# Substitutions in a nanobody against bacterial chorismate mutase

Target, bacterial chorismate mutase: MAAKKNDKDQHVRELEALRRRIDDLDARLLRLLNERARYSAAIGTLKTEKKLPIYDPDREETIFKRLVELNTGPLSGKAVIRLFERIIDESRLLQKHISLGLEEEVGRL

Starting nanobody, numbered sequentially along the chain: EVQLVESGGGLVQAGGSLRLSCAASGRTDSINLIGWFRQAPGKERTFVARILMIGGSTYYADSVKGRFTISRDNAKNTVYLQMNSLKPEDTAIYYCAALVFDTEKGFTRYWGQGTQVTVSS

Every structure and binding outcome described here was predicted by computation, not measured.

## 1. N32Y

In this model, N32Y appeared to leave the binder worse at binding the target. Binder N32, in CDR1, had formed a hydrogen bond with target T45, and the variant could not be placed reliably. Tyrosine may have been too bulky for a site against the target helix.

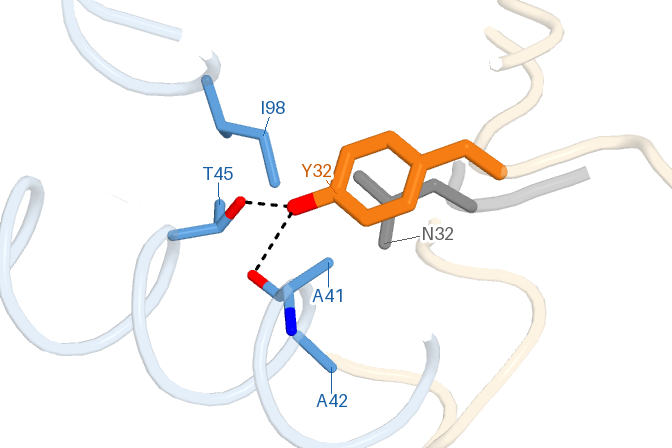
N32Y near target A41, A42, T45 and I98, with the old side chain in gray, the new one in orange and target residues in blue. Throughout, dashed lines are the polar contacts of just the one model drawn; a bond that most other predictions lack is treated as absent in the text.

## 2. F101E

Modeling suggested that, upon F101E, the binder lost much of its affinity. Binder F101, in CDR3, had rested against target R38 and A41. Glutamate could in principle pair with the arginine, but no dependable pose emerged. The ring's nonpolar contact was probably worth more than an opposite charge.

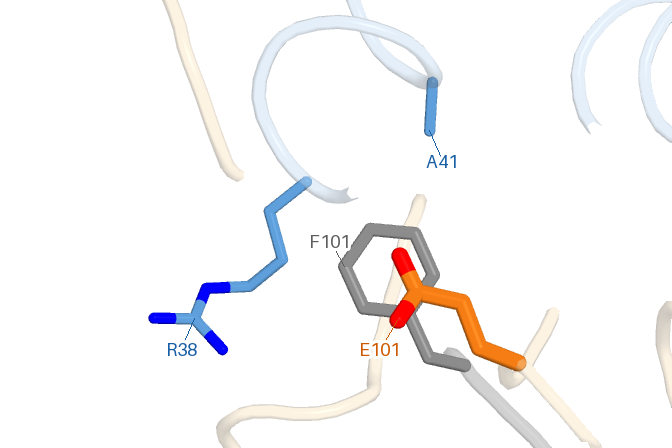
F101E beside target R38 and A41.

## 3. D29W and R50H

As a variant of the incumbent, the design with D29W and R50H was a weaker predicted binder. Binder D29, in CDR1, had only grazed target R38, whereas binder R50, in CDR2, had formed a salt bridge with target E49. The new pose was uncertain. Histidine, shorter and mostly neutral, would struggle to keep that bridge, though either substitution could have been responsible.

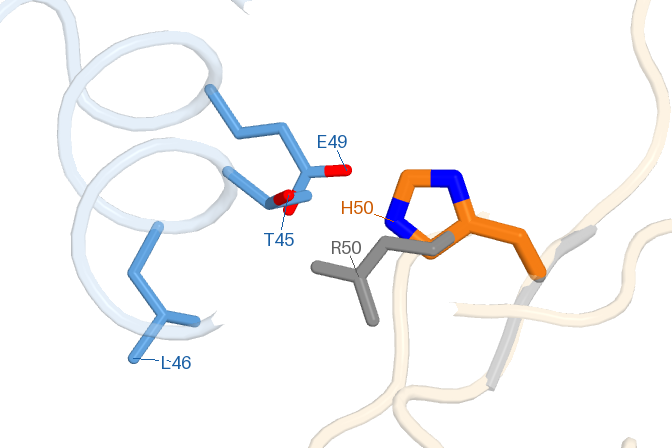
R50H near target T45, L46 and E49, with the variant laid onto the earlier design's pose.

## 4. L33F

Computationally, the binder carrying L33F bound unfavorably compared with the incumbent. Binder L33, in CDR1, had made only marginal contact with target T45 and L102, and the variant's placement was unreliable. Such slight contacts did not explain the loss.

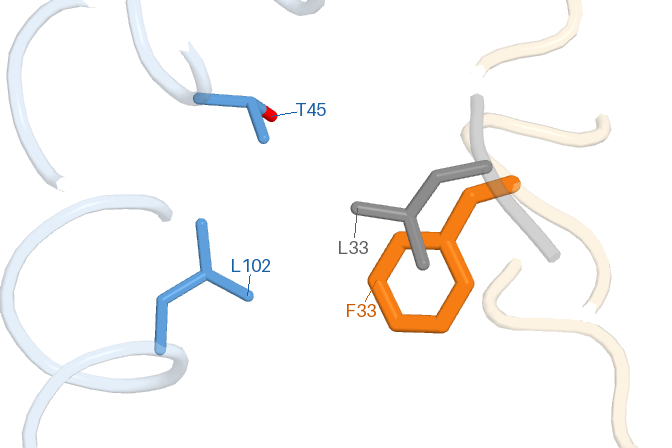
L33F near target T45 and L102.

## 5. G106Y

In this model, G106Y appeared to improve binding, and the design became the incumbent. Binder G106, in CDR3, had scarcely reached target L94. Tyrosine lay against target L93, L94 and H97. The gain probably came from covering this largely nonpolar helical patch with a ring where there had been no side chain.

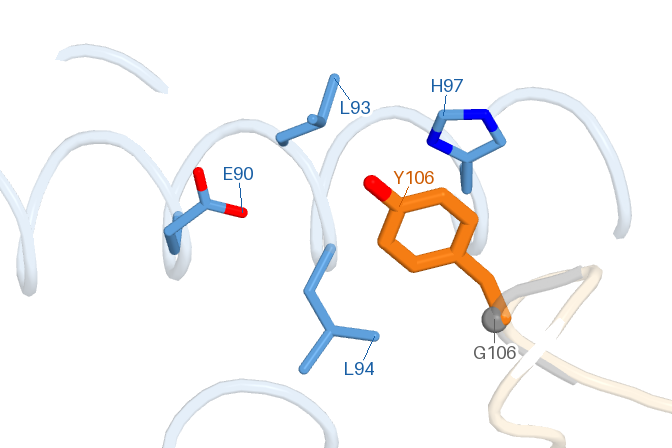
G106Y with target E90, L93, L94 and H97.

## 6. N32L

Modeling suggested that, upon N32L, the binder gained affinity, so the substitution was kept alongside G106Y. Binder position 32 gave up its hydrogen bond to target T45 and instead packed against target A41 and A42. Alanines leave a shallow nonpolar surface, which apparently suited leucine better than either polar asparagine or the larger tyrosine.

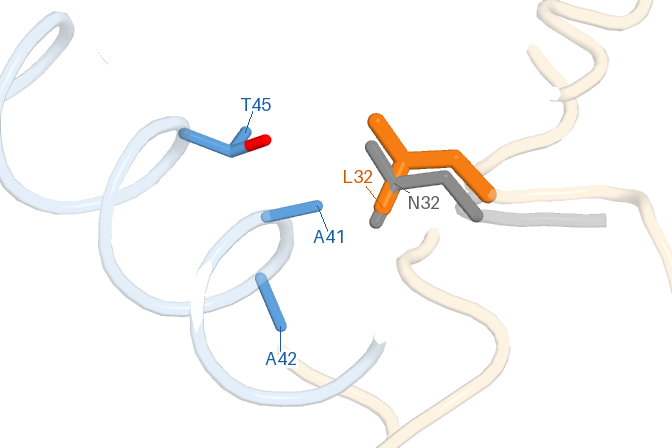
N32L with target A41, A42 and T45.

## 7. L99M and R109Y

As a variant of the incumbent, the design with L99M and R109Y, both in CDR3, was a stronger predicted binder, and both were carried forward. Binder L99 had just brushed target L102, while the longer, flexible methionine reached target I98, G101 and L102. Binder Y109 lacked the arginine's salt bridge to target E105, but still packed against that residue and hydrogen-bonded to the backbone of target G101.

Binder R45, in the framework, took up a salt bridge with target E105, perhaps compensating. Binder F107 traded contact with target L94 for G101, and binder I54 lost touch with target A42. Neither substitution could be credited alone.

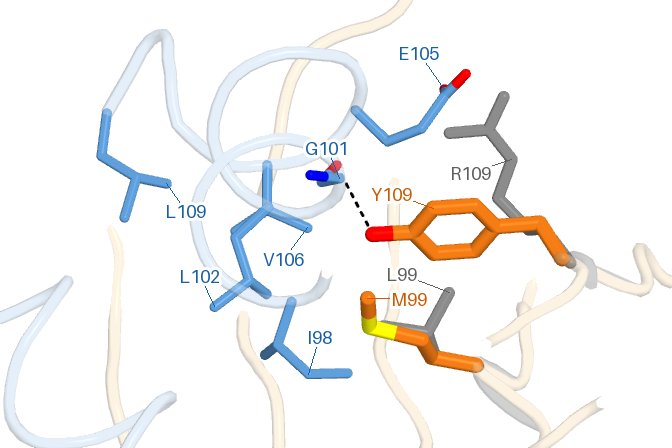
R109Y and L99M with target I98, G101, L102, E105, V106 and L109.

## 8. R50P, F101S, Y106W and Y109F

Computationally, the binder carrying R50P, F101S, Y106W and Y109F bound very unfavorably compared with the incumbent. No trustworthy pose was found. Proline removed the charge that had paired with target E49, serine removed the ring on target R38 and A41, and phenylalanine lacked the hydroxyl available to bond with the target G101 backbone. Tryptophan enlarged the ring facing target L93, L94 and H97. Any of these could have contributed.

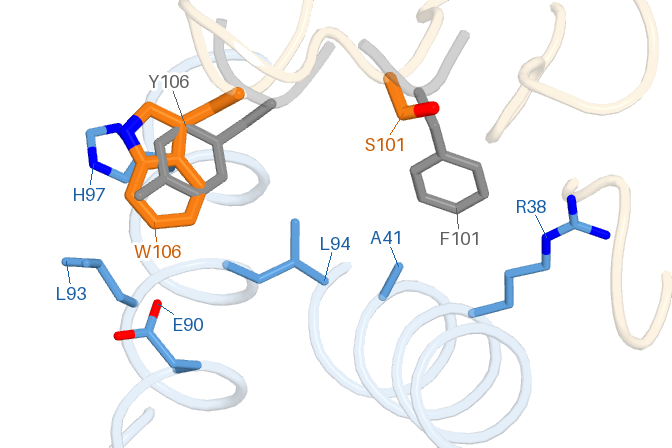
Y106W and F101S with target R38, A41, E90, L93, L94 and H97.

## 9. L33D

In this model, L33D appeared to leave the binder far worse at binding, with no well-defined pose. Binder L33 had only skimmed target T45 and L102. A carboxylate beside these uncharged residues may have been costly without a positive partner to offset its loss of water.

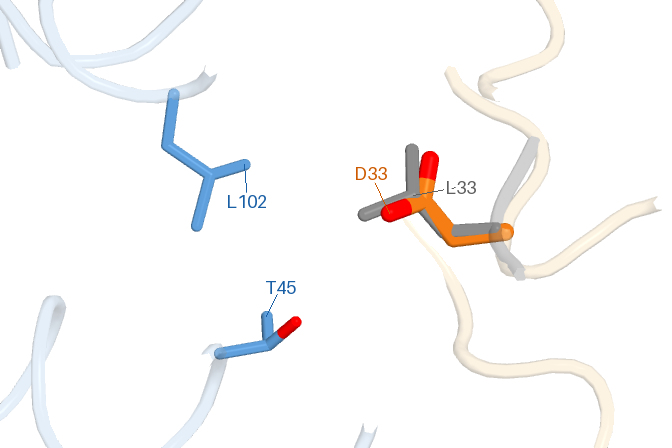
L33D near target T45 and L102, with the variant laid onto the earlier design's pose.

## 10. L33V

Modeling suggested that, upon L33V, the binder lost a great deal of affinity. Valine touched target L109 instead of grazing target T45 and L102, and binder D29 gained a backbone hydrogen bond to target R38. However, the salt bridge from binder R45 to target E105 disappeared, as did the contacts of binder Y59 with target L109 and binder M99 with target G101. Position 33 seemed to influence how its neighbors met the target, despite making little contact itself.

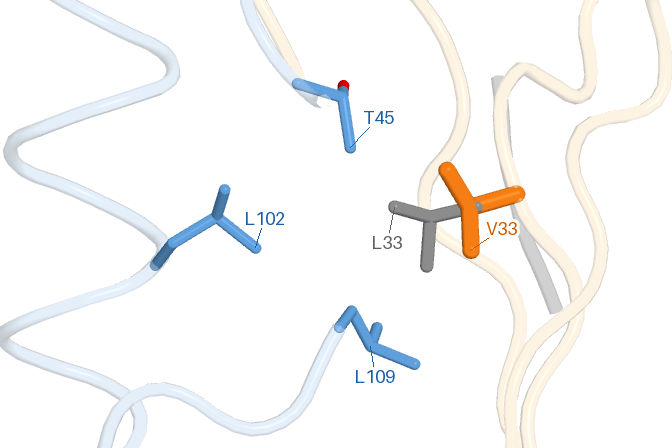
L33V with target T45, L102 and L109.

## 11. L32I, L33N, L52W and Y106V

As a variant of the incumbent, the design with L32I, L33N, L52W and Y106V was a much weaker predicted binder, and its placement was uncertain. Binder L32 had by now packed on target A41, A42 and I98, with binder L33 lightly touching target T45 and L102. Binder L52, in CDR2, had sat against target A42, T45 and L46, where tryptophan may have been too large. Valine probably covered less of target L93, L94 and H97 than tyrosine had. The individual effects could not be separated.

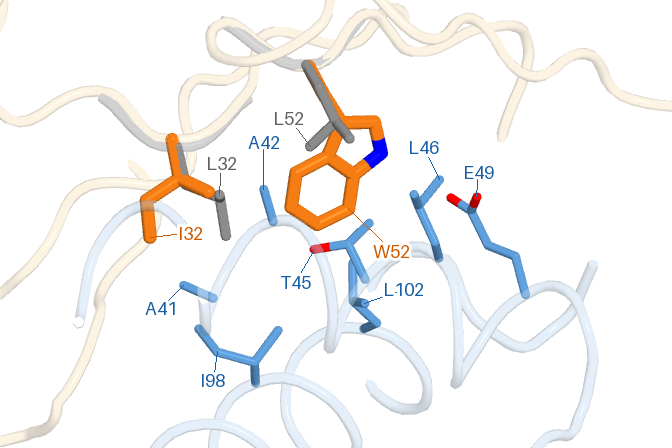
L52W and L32I near target A41, A42, T45, L46, E49, I98 and L102, with the variant laid onto the earlier design's pose.

## 12. L33D, Y59R, F107W and Y109K

Computationally, the binder carrying L33D, Y59R, F107W and Y109K bound favorably compared with the incumbent and replaced it. Binder D33 now formed a salt bridge with target R108, in the C-terminal loop. Binder R59, in CDR2, kept the tyrosine's contact with target E49 and exchanged contact with target L109 for a hydrogen bond to the target R108 backbone. Binder W107, in CDR3, preserved the packing on target H97, I98 and G101 and added a hydrogen bond to the H97 backbone, which phenylalanine's side chain cannot make. Binder K109 replaced the hydrogen bond to target G101 with a salt bridge to target E105, while binder R45 lost its own.

In the framework, binder F37 and F47 stopped packing on target V106, binder E44 and T46 began to, and F47 bonded to it backbone to backbone. Binder R59 and K109 both lay near the like charge of target R108, a possible cost. Since L33D alone had been predicted to do great harm, the accompanying substitutions may have helped settle the loop where aspartate could find a partner.

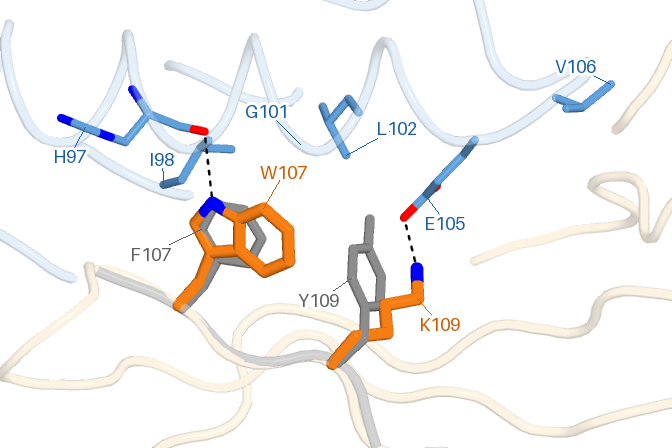
F107W and Y109K with target H97, I98, G101, L102, E105 and V106.

## 13. D33K

In this model, D33K appeared to leave the binder far worse at binding. Lysine packed on target L102, but the salt bridge to target R108 was gone and the pose shifted. Binder E44, T46 and F47 lost their interactions with target V106. This suggested that, in this background, the negative charge at position 33 helped hold the target loop against the framework.

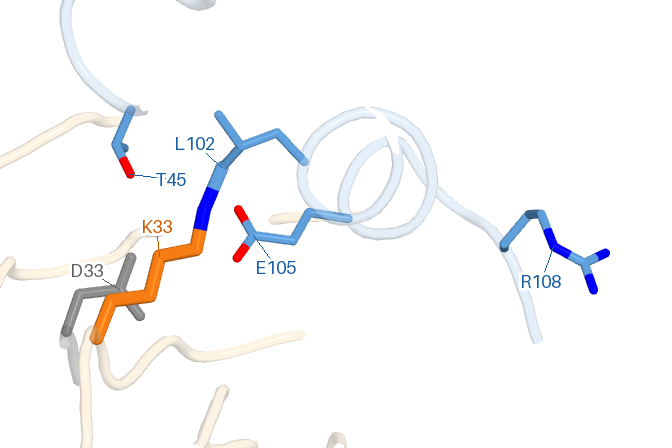
D33K with target T45, L102, E105 and R108.

## 14. L32Y and Y106F

Modeling suggested that, upon L32Y and Y106F, the binder's affinity fell sharply, and no reliable pose remained. Binder L32 had fitted against target A41, A42 and I98, and binder Y106 against target L93, L94 and H97. Phenylalanine kept the ring, and tyrosine at position 32 had already fared poorly alone, so crowding there was the likelier cause, though this was not isolated.

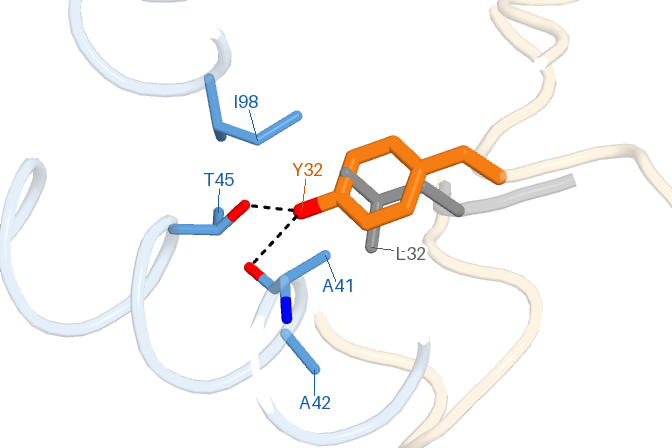
L32Y near target A41, A42, T45 and I98.

## 15. F101D

As a variant of the incumbent, F101D was a far weaker predicted binder and could not be placed with confidence. Like glutamate before it, aspartate removed the ring that had covered target R38 and A41. Both results suggested that this arginine served the binder better as a packing surface than as a charge partner for position 101.

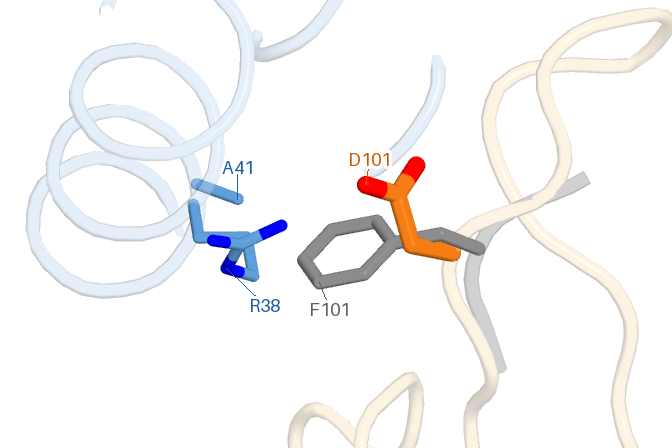
F101D near target R38 and A41, with the variant laid onto the earlier design's pose.

## 16. I54L

Computationally, the binder carrying I54L bound comparably to the incumbent, which was retained. Binder I54, in CDR2, had contacted target R38, Y39 and A42, and leucine kept the first two. This site apparently tolerated a change in branching when size and nonpolar character were preserved.

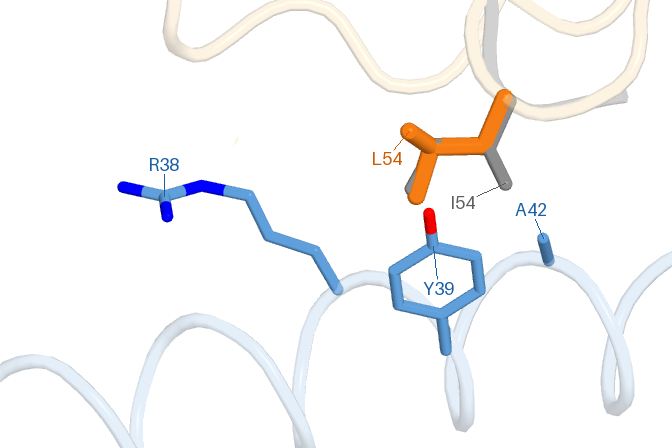
I54L with target R38, Y39 and A42.

## What the predictions favor

Design 12 was the best overall, carrying N32L, L33D, Y59R, L99M, G106Y, F107W and R109K relative to the start. It was predicted to bind far better than the starting nanobody, with a confidently modeled interface.

Final sequence: EVQLVESGGGLVQAGGSLRLSCAASGRTDSILDIGWFRQAPGKERTFVARILMIGGSTRYADSVKGRFTISRDNAKNTVYLQMNSLKPEDTAIYYCAAMVFDTEKYWTKYWGQGTQVTVSS

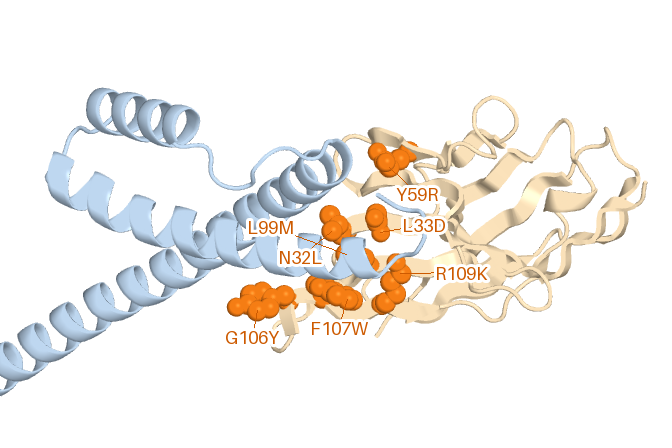
The whole final complex, with the target in pale blue, the binder in pale orange and side chains that differ from the start as orange spheres.

The predictions favored nonpolar coverage of two target helices. On the helix spanning target R38 to E49, that meant leucine at binder 32, phenylalanine at 101, leucine at 52 and isoleucine or leucine at 54. On the helix spanning target L93 to L102, it meant tyrosine at binder 106, with tryptophan at 107 and methionine at 99 supported only in combination with other substitutions.

Charge was favored where it had a partner: binder R50 with target E49, binder K109 with target E105, and binder D33 with target R108. The last pairing appeared only together with R59, W107 and K109, and accompanied contacts between the binder framework and target V106.

The predictions argued against tyrosine at binder 32, an acid at 101 and lone changes at 33, where every single substitution lowered modeled binding even though the original leucine had hardly touched the target.